The target is a helix-turn-helix region from a putative surface-exposed, Ltp-like lipoprotein of Oceanobacillus: MSVSQENAIRQAESYLDFSAFSKSGLIEQLEYEGFSKEDATFAVENIEVDWRAQAVLHAESYLDFSGFSRSGLIDQLLYEGHSEADANYAAEQVGL

The starting binder is a nanobody of 112 residues: EVQLVESGGGLVQAGGSLRLSCVASGILIRHFPMAWYRQPPGNERDWVATIYYRITKYADSVKGRFTVSRDNAKNTLYLQMNSLEPEDTATYYCWDDYGDIWGQGTLVTVSS

Here is the predicted structure of the unmutated complex.
Amino acid sequence: MSVSQENAIRQAESYLDFSAFSKSGLIEQLEYEGFSKEDATFAVENIEVDWRAQAVLHAESYLDFSGFSRSGLIDQLLYEGHSEADANYAAEQVGL
Amino acid sequence: EVQLVESGGGLVQAGGSLRLSCVASGILIRHFPMAWYRQPPGNERDWVATIYYRITKYADSVKGRFTVSRDNAKNTLYLQMNSLEPEDTATYYCWDDYGDIWGQGTLVTVSS
Repeated sequence: MSVSQENAIRQAESYLDFSAFSKSGLIEQLEYEGFSKEDATFAVENIEVDWRAQAVLHAESYLDFSGFSRSGLIDQLLYEGHSEADANYAAEQVGL
Repeated sequence: EVQLVESGGGLVQAGGSLRLSCVASGILIRHFPMAWYRQPPGNERDWVATIYYRITKYADSVKGRFTVSRDNAKNTLYLQMNSLEPEDTATYYCWDDYGDIWGQGTLVTVSS
């Protein structure tokens, strides 16, 4: 494992400690910080994140910030890059 | 590394308008809550507005007059300030929740 790969992992873990992410969103954030797409993808896959659980955590975070309709919450989760299946699951889990 | 740079402050007469900008680097602002705060002379920093994704919230003192928005392509946060009052005189700061990072501030002076 290269230093760049190790740094990408550490950075990905730091973002996840703060906020929930979709897989594509976390890769995008790492790329913006300057990691190559290859290293960002490696880091995100190496951590073995439960993306369905991330969608639920993401939904909870949005509801802590503001109220949402079911369709509004699903739209927001899809915008963040969660799959339609995970967005629907998350809405159900938070009571919408 | 997260950096925030505010601009757009200046002297304006009461009733006027200004648009503040905050250019971010090191994070994509679309993924994080971003906020504007202001510090009136000799006072503590007060919350003004927050944007998280498409949701905005405002302090009661600015509601209906100020609009927070962002341009994700430019990674820039905006504060449109209309119907300015002398009480809006302050140094305005943008704030990034992830890094708990502040910009340098931009001074807004509203004359009567």

The site is largely helical and rich in aromatic side chains. The nanobody's CDR1 lies against target Y15, F18, F21 and Y32 and the neighboring E28 and Q29, while CDR3 reaches the same Y15 and F18 along with Q11 and S14. CDR2 covers a second aromatic patch, formed by target Y62, F65 and F68, and extends to Q76 and Y79. Residues are numbered sequentially along each chain, without an antibody numbering scheme.

All structures and binding effects described here are computed, and none has been measured. Each design makes one replacement in the template, meaning the best binder so far, and is compared with it.

The first design, L28P in CDR1, scores below the starting template. The leucine rests against target E28, Q29 and Y32 and forms a backbone hydrogen bond with Q29. Proline has no backbone NH and restricts the shape of a loop, either of which could matter here. The variant yields no reliable model of the complex, however, so the cause remains uncertain.

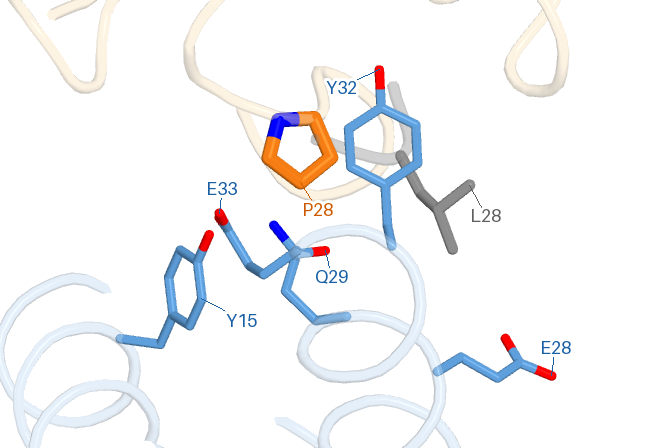
L28P near target E28, Q29 and Y32, with the old side chain in gray, the new one in orange and target residues in blue. The close-ups each come from a single predicted structure, whose polar contacts are dashed; a bond that most other predictions lack is treated as absent in the text.

I55L, in CDR2, leaves predicted binding essentially unchanged. Both isomers lie against target F65, S66 and F68, suggesting that this hydrophobic patch is indifferent to where the side chain branches. The template keeps its isoleucine.

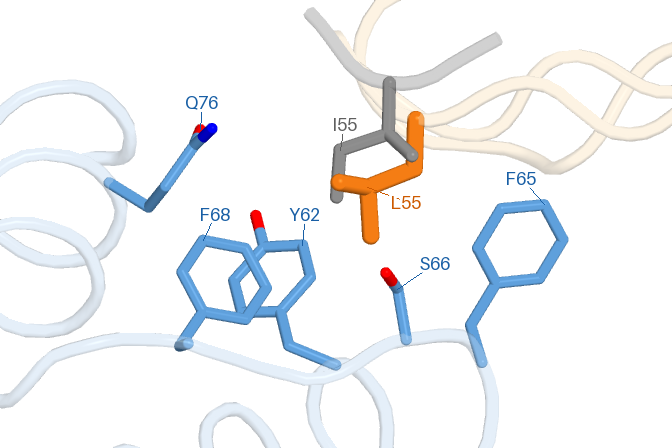
I55L beside target F65, S66 and F68.

G26S, in CDR1, is predicted to strengthen binding. The glycine only grazes target Y15, Q29, Y32 and E33, whereas the serine makes a backbone hydrogen bond with Q29. Nearby, binder L28 loses its side-chain contact with Q29. Because the new bond uses the backbone, it need not depend on serine, and the benefit may instead come from making the loop less flexible. This design becomes the template.

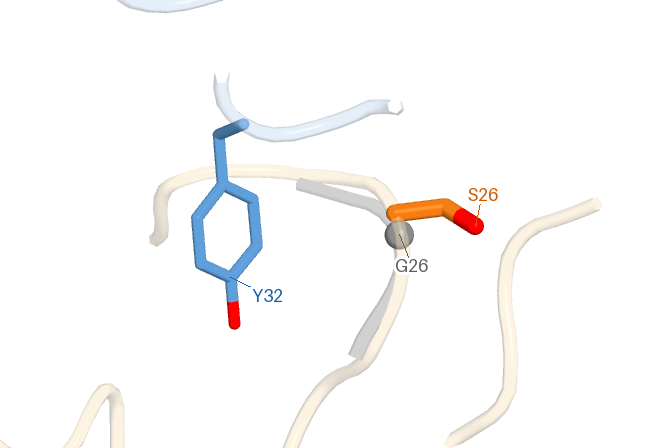
G26S shown with target Y32.

With R30H, also in CDR1, predicted binding stays about level. The arginine forms salt bridges with target E28 and E80, and the shorter, mostly neutral histidine hardly reaches either. Exposed salt bridges often contribute little because water solvates the separated charges well, which may be the case here. R30 stays in the template.

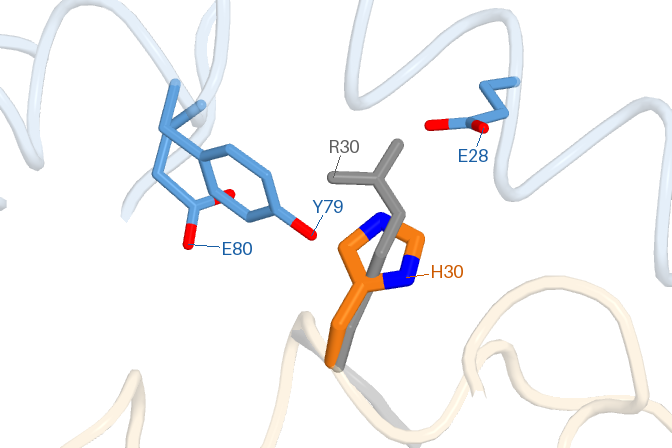
R30H with target E28, Y79 and E80.

The CDR3 replacement Y98L is predicted to be damaging. Tyrosine does two jobs, lying against target Y15 and F18 while hydrogen bonding to Q11 and S14. Leucine can do only the hydrophobic one. Other contacts shift too: binder F32 trades target Y15 for S19, binder R30 loses its salt bridge to E80, and binder Y53 loses a hydrogen bond to Q76. The missing polar bonds at position 98 are a likely part of the cost, and Y98 is retained.

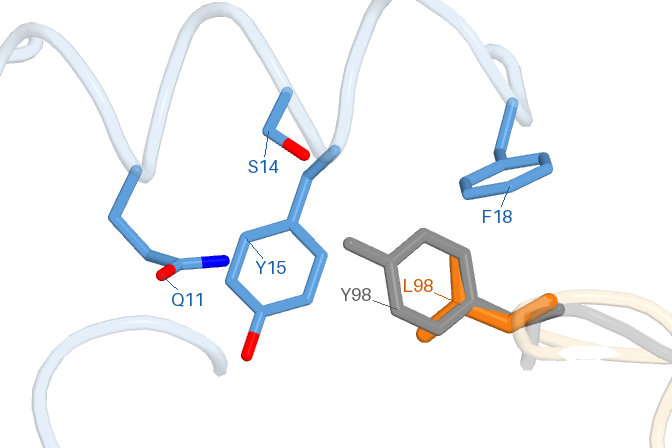
Y98L among target Q11, S14, Y15 and F18.

I55N is predicted to be tolerated. Asparagine stays against target F65 and S66, gives up the isoleucine's contact with F68 and adds a hydrogen bond to S66. The polar gain may offset the hydrophobic loss, but with no net advantage the template is unaltered.

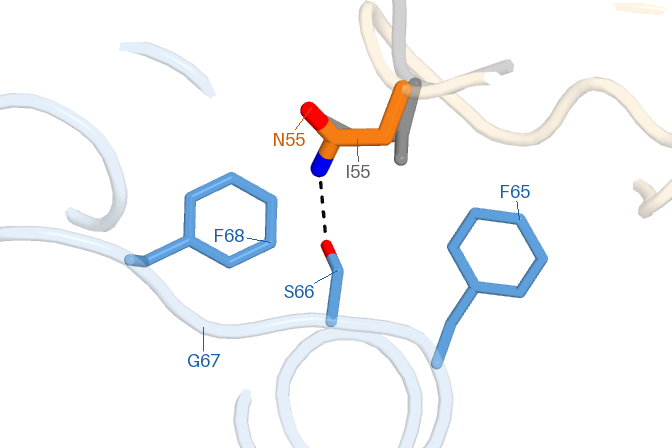
I55N beside target F65, S66 and F68.

The L28F design scores below the template. Phenylalanine preserves the leucine's contacts with target E28 and Y32 and its backbone bond to Q29, so the local contacts do not explain the drop. Farther away, hydrogen bonds disappear between binder S26 and target Q29, binder H31 and target E80, and binder Y53 and target Q76, while CDR2 picks up target H58 and S61. The larger ring may shift how the whole nanobody sits. Leucine is kept.

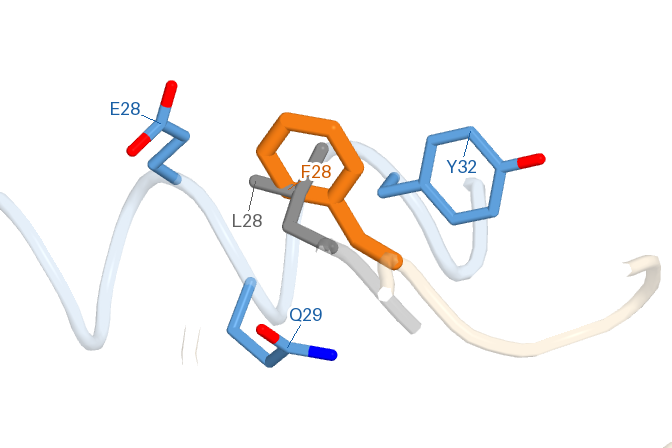
L28F against target E28, Q29 and Y32.

Predicted binding is improved by H31Y in CDR1. The histidine lies on target F21 and G25 and hydrogen bonds to E80. Tyrosine keeps the first two contacts, extends onto E28 and hydrogen bonds to that glutamate instead. Binder P33 also comes to rest on target F18, although binder R30 loses both salt bridges. A larger ring with a polar tip plausibly suits a spot where an aromatic surface meets an acidic one. Y31 joins S26 in the template.

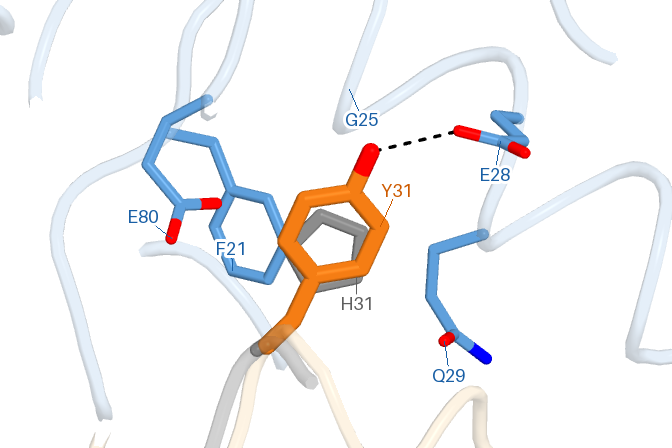
H31Y with target F21, G25, E28 and E80.

On this new template, I55L scores about the same as isoleucine. Leucine keeps target F65 and F68 and touches Y62 in place of S66. Reaching an additional aromatic residue brings no evident benefit, so the replacement is not adopted.

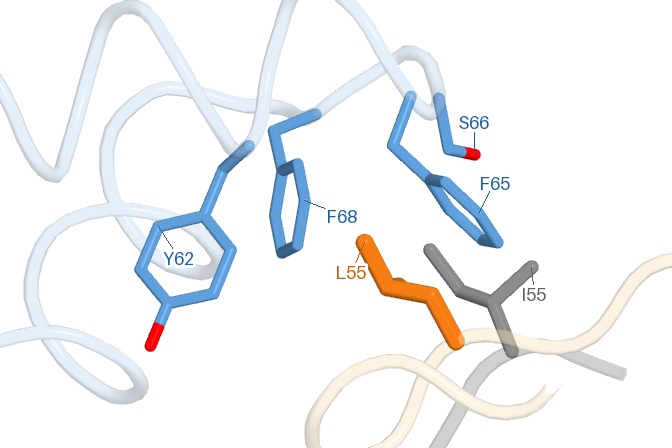
I55L among target Y62, F65, S66 and F68.

Y98T is predicted to weaken binding. Threonine has a hydroxyl, but on a much shorter side chain, and it bonds to neither target Q11 nor S14. It also loses Y15, retaining only F18. Binder F32 and P33 both come away from target F18, with F32 picking up S19. Together with the leucine result, this suggests that position 98 needs the ring's reach as well as a polar tip. The template keeps tyrosine.

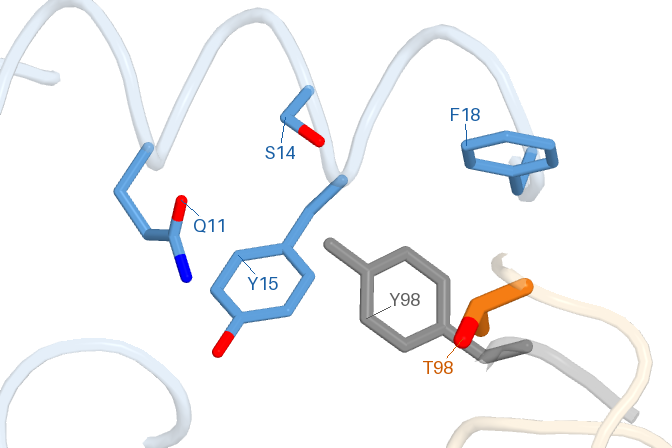
Y98T with target Q11, S14, Y15 and F18.

Restoring glycine with S26G reduces predicted binding. The backbone hydrogen bond to target Q29 survives, so that bond cannot by itself account for serine's advantage. The contacts offer no other explanation, though a more flexible loop could pay a greater entropic cost on binding. S26 remains.

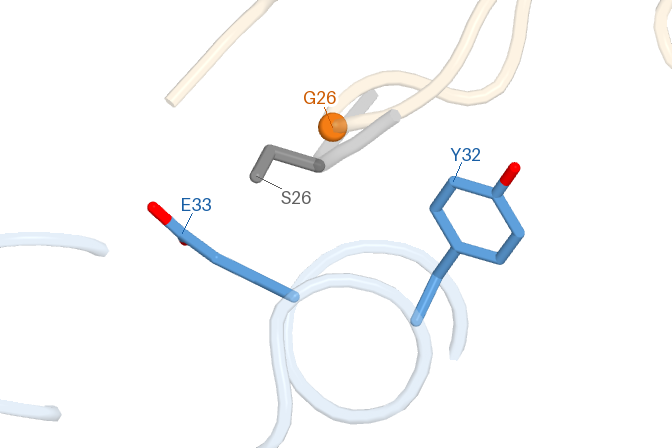
S26G near target Y32 and E33.

The CDR2 replacement Y53S scores far above the template. The tyrosine rests on target Q76 and hydrogen bonds to it. Serine keeps a bond to Q76, adds one to E80 and sits against Y62. Next door, binder R54 gains a salt bridge with target D75, while binder I55 loses contact with S66. A smaller side chain making more contacts suggests that the ring was keeping the loop from settling against the target. S53 is carried forward in the new template.

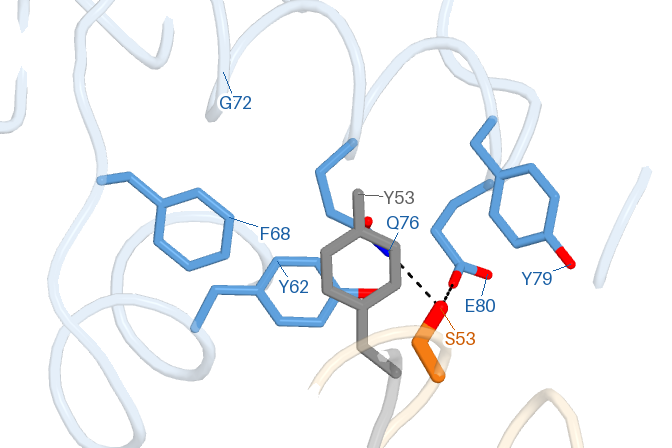
Y53S with target Y62, Q76, Y79 and E80.

Repeating I55L alongside S53 has no appreciable effect on predicted binding. Isoleucine and leucine now touch the same three target rings, Y62, F65 and F68. The two residues appear interchangeable even after the neighboring contacts have rearranged, and I55 stays.

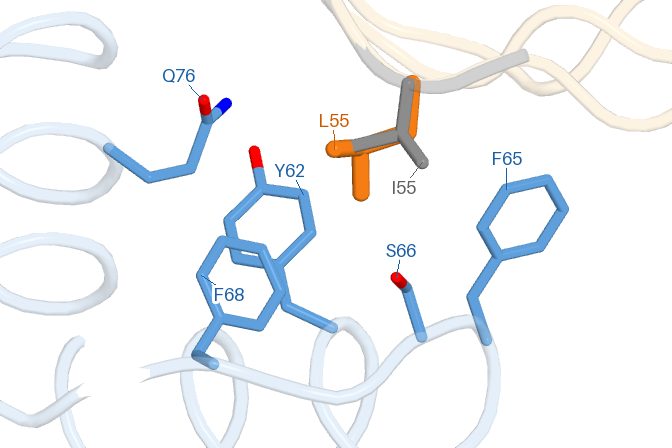
I55L against target Y62, F65 and F68.

R30M is predicted to be tolerated. In this template, the arginine lies along target Y79 and hydrogen bonds to its backbone. Methionine preserves the side-chain contact but loses the bond and the charge. As with histidine earlier, the result suggests that a positive charge contributes little here. The template is left as it is.

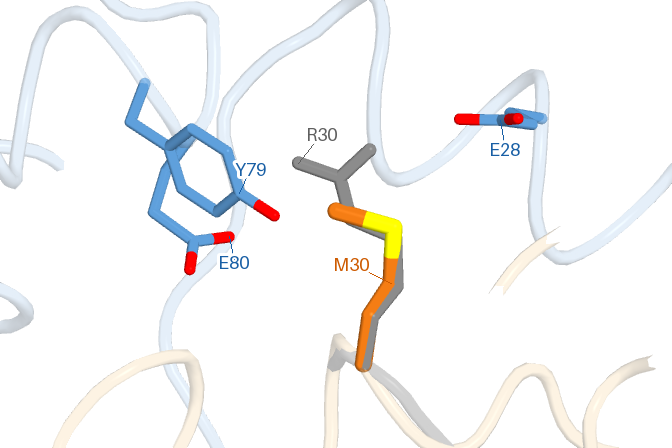
R30M near target E28, Y79 and E80.

Enlarging a CDR2 ring with Y52W leaves predicted binding about where it was. Tryptophan covers the same target residues as tyrosine, S61, Y62 and F65, but lacks the hydrogen bond to S61. In the framework, binder R70 gains a hydrogen bond to target Y79. These changes may balance, and Y52 is retained.

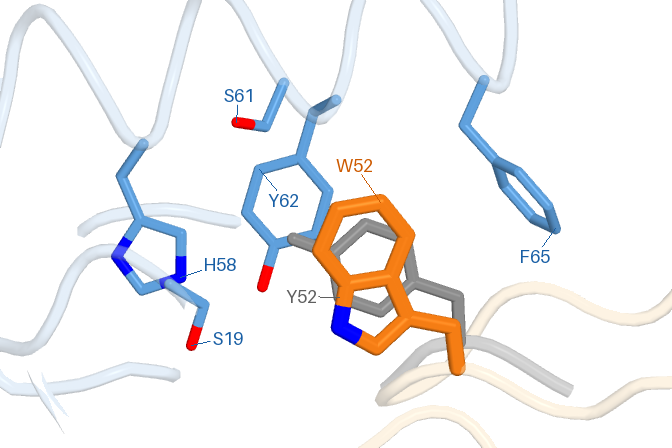
Y52W beside target S61, Y62 and F65.

For R54F in CDR2, predicted binding is reduced. The arginine forms a salt bridge with target D75, hydrogen bonds to Q76 and lies against Y79. Phenylalanine contacts Q76 and Y79 and makes a backbone bond to Q76, and binder I55 regains target S66, but nothing replaces the charge pair. Unlike the salt bridges at position 30, this one appears to matter, so the template keeps R54.

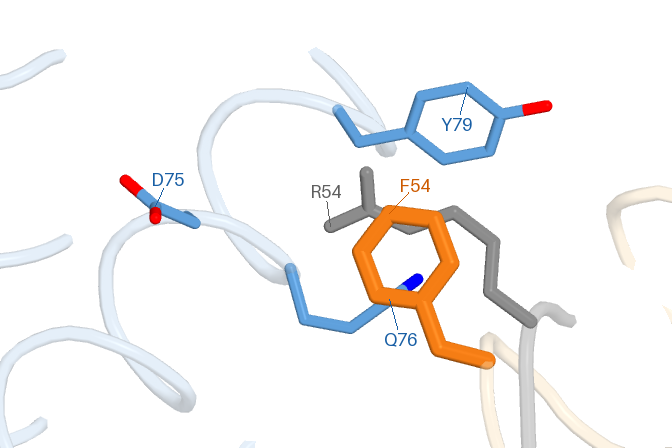
R54F with target D75, Q76 and Y79.

S26F scores roughly level with the template and is not adopted. Phenylalanine preserves the backbone bond to target Q29 and adds contact with E33. That two such different side chains fare alike, while glycine fares worse than serine, fits the idea that this position benefits from backbone restraint more than from any particular side-chain interaction.

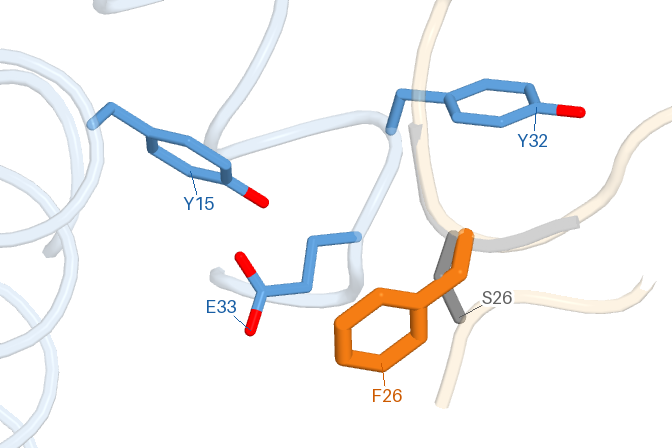
S26F near target Y15, Y32 and E33.

The best design overall carries G26S, H31Y and Y53S. It scores far above the starting nanobody, and its interface is modelled with confidence.

Its sequence is: EVQLVESGGGLVQAGGSLRLSCVASSILIRYFPMAWYRQPPGNERDWVATIYSRITKYADSVKGRFTVSRDNAKNTLYLQMNSLEPEDTATYYCWDDYGDIWGQGTLVTVSS

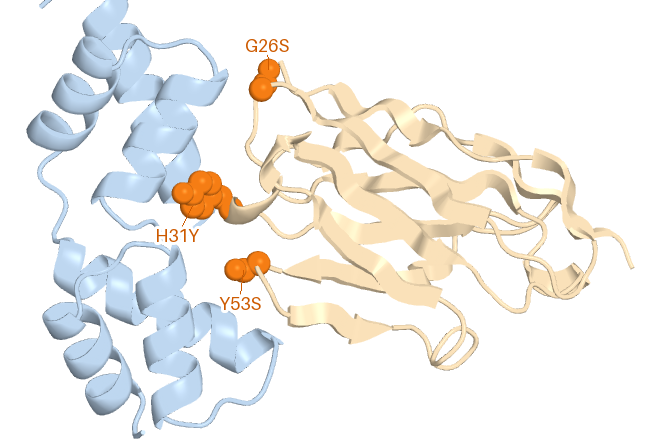
The whole final complex, with the target in pale blue, the binder in pale orange and the side chains that differ from the start as orange spheres.

Against this target, the predictions favor a binder that covers both aromatic patches and bonds to the polar residues at their edges. On the first patch, they favor tyrosine at binder position 98, spanning target Y15 and F18 to reach Q11 and S14, and tyrosine at position 31, joining target F21 to E28. Binder F32 sits on the same patch, though it is not varied here. Leucine suits position 28 against target Y32, and either serine or phenylalanine serves at position 26.

On the second patch, the largest predicted gain comes from a small polar residue, serine, at binder position 53, bonding to target Q76 and E80, with arginine at 54 pairing with target D75. Position 52 accepts tyrosine or tryptophan against target Y62 and F65. Positions 30 and 55 tolerate every replacement tried, polar or hydrophobic, without gaining from any. The predictions argue against glycine at binder position 26, proline or phenylalanine at 28, a bulky tyrosine at 53, trading the charge at 54 for a hydrophobic ring, and shortening the side chain at 98.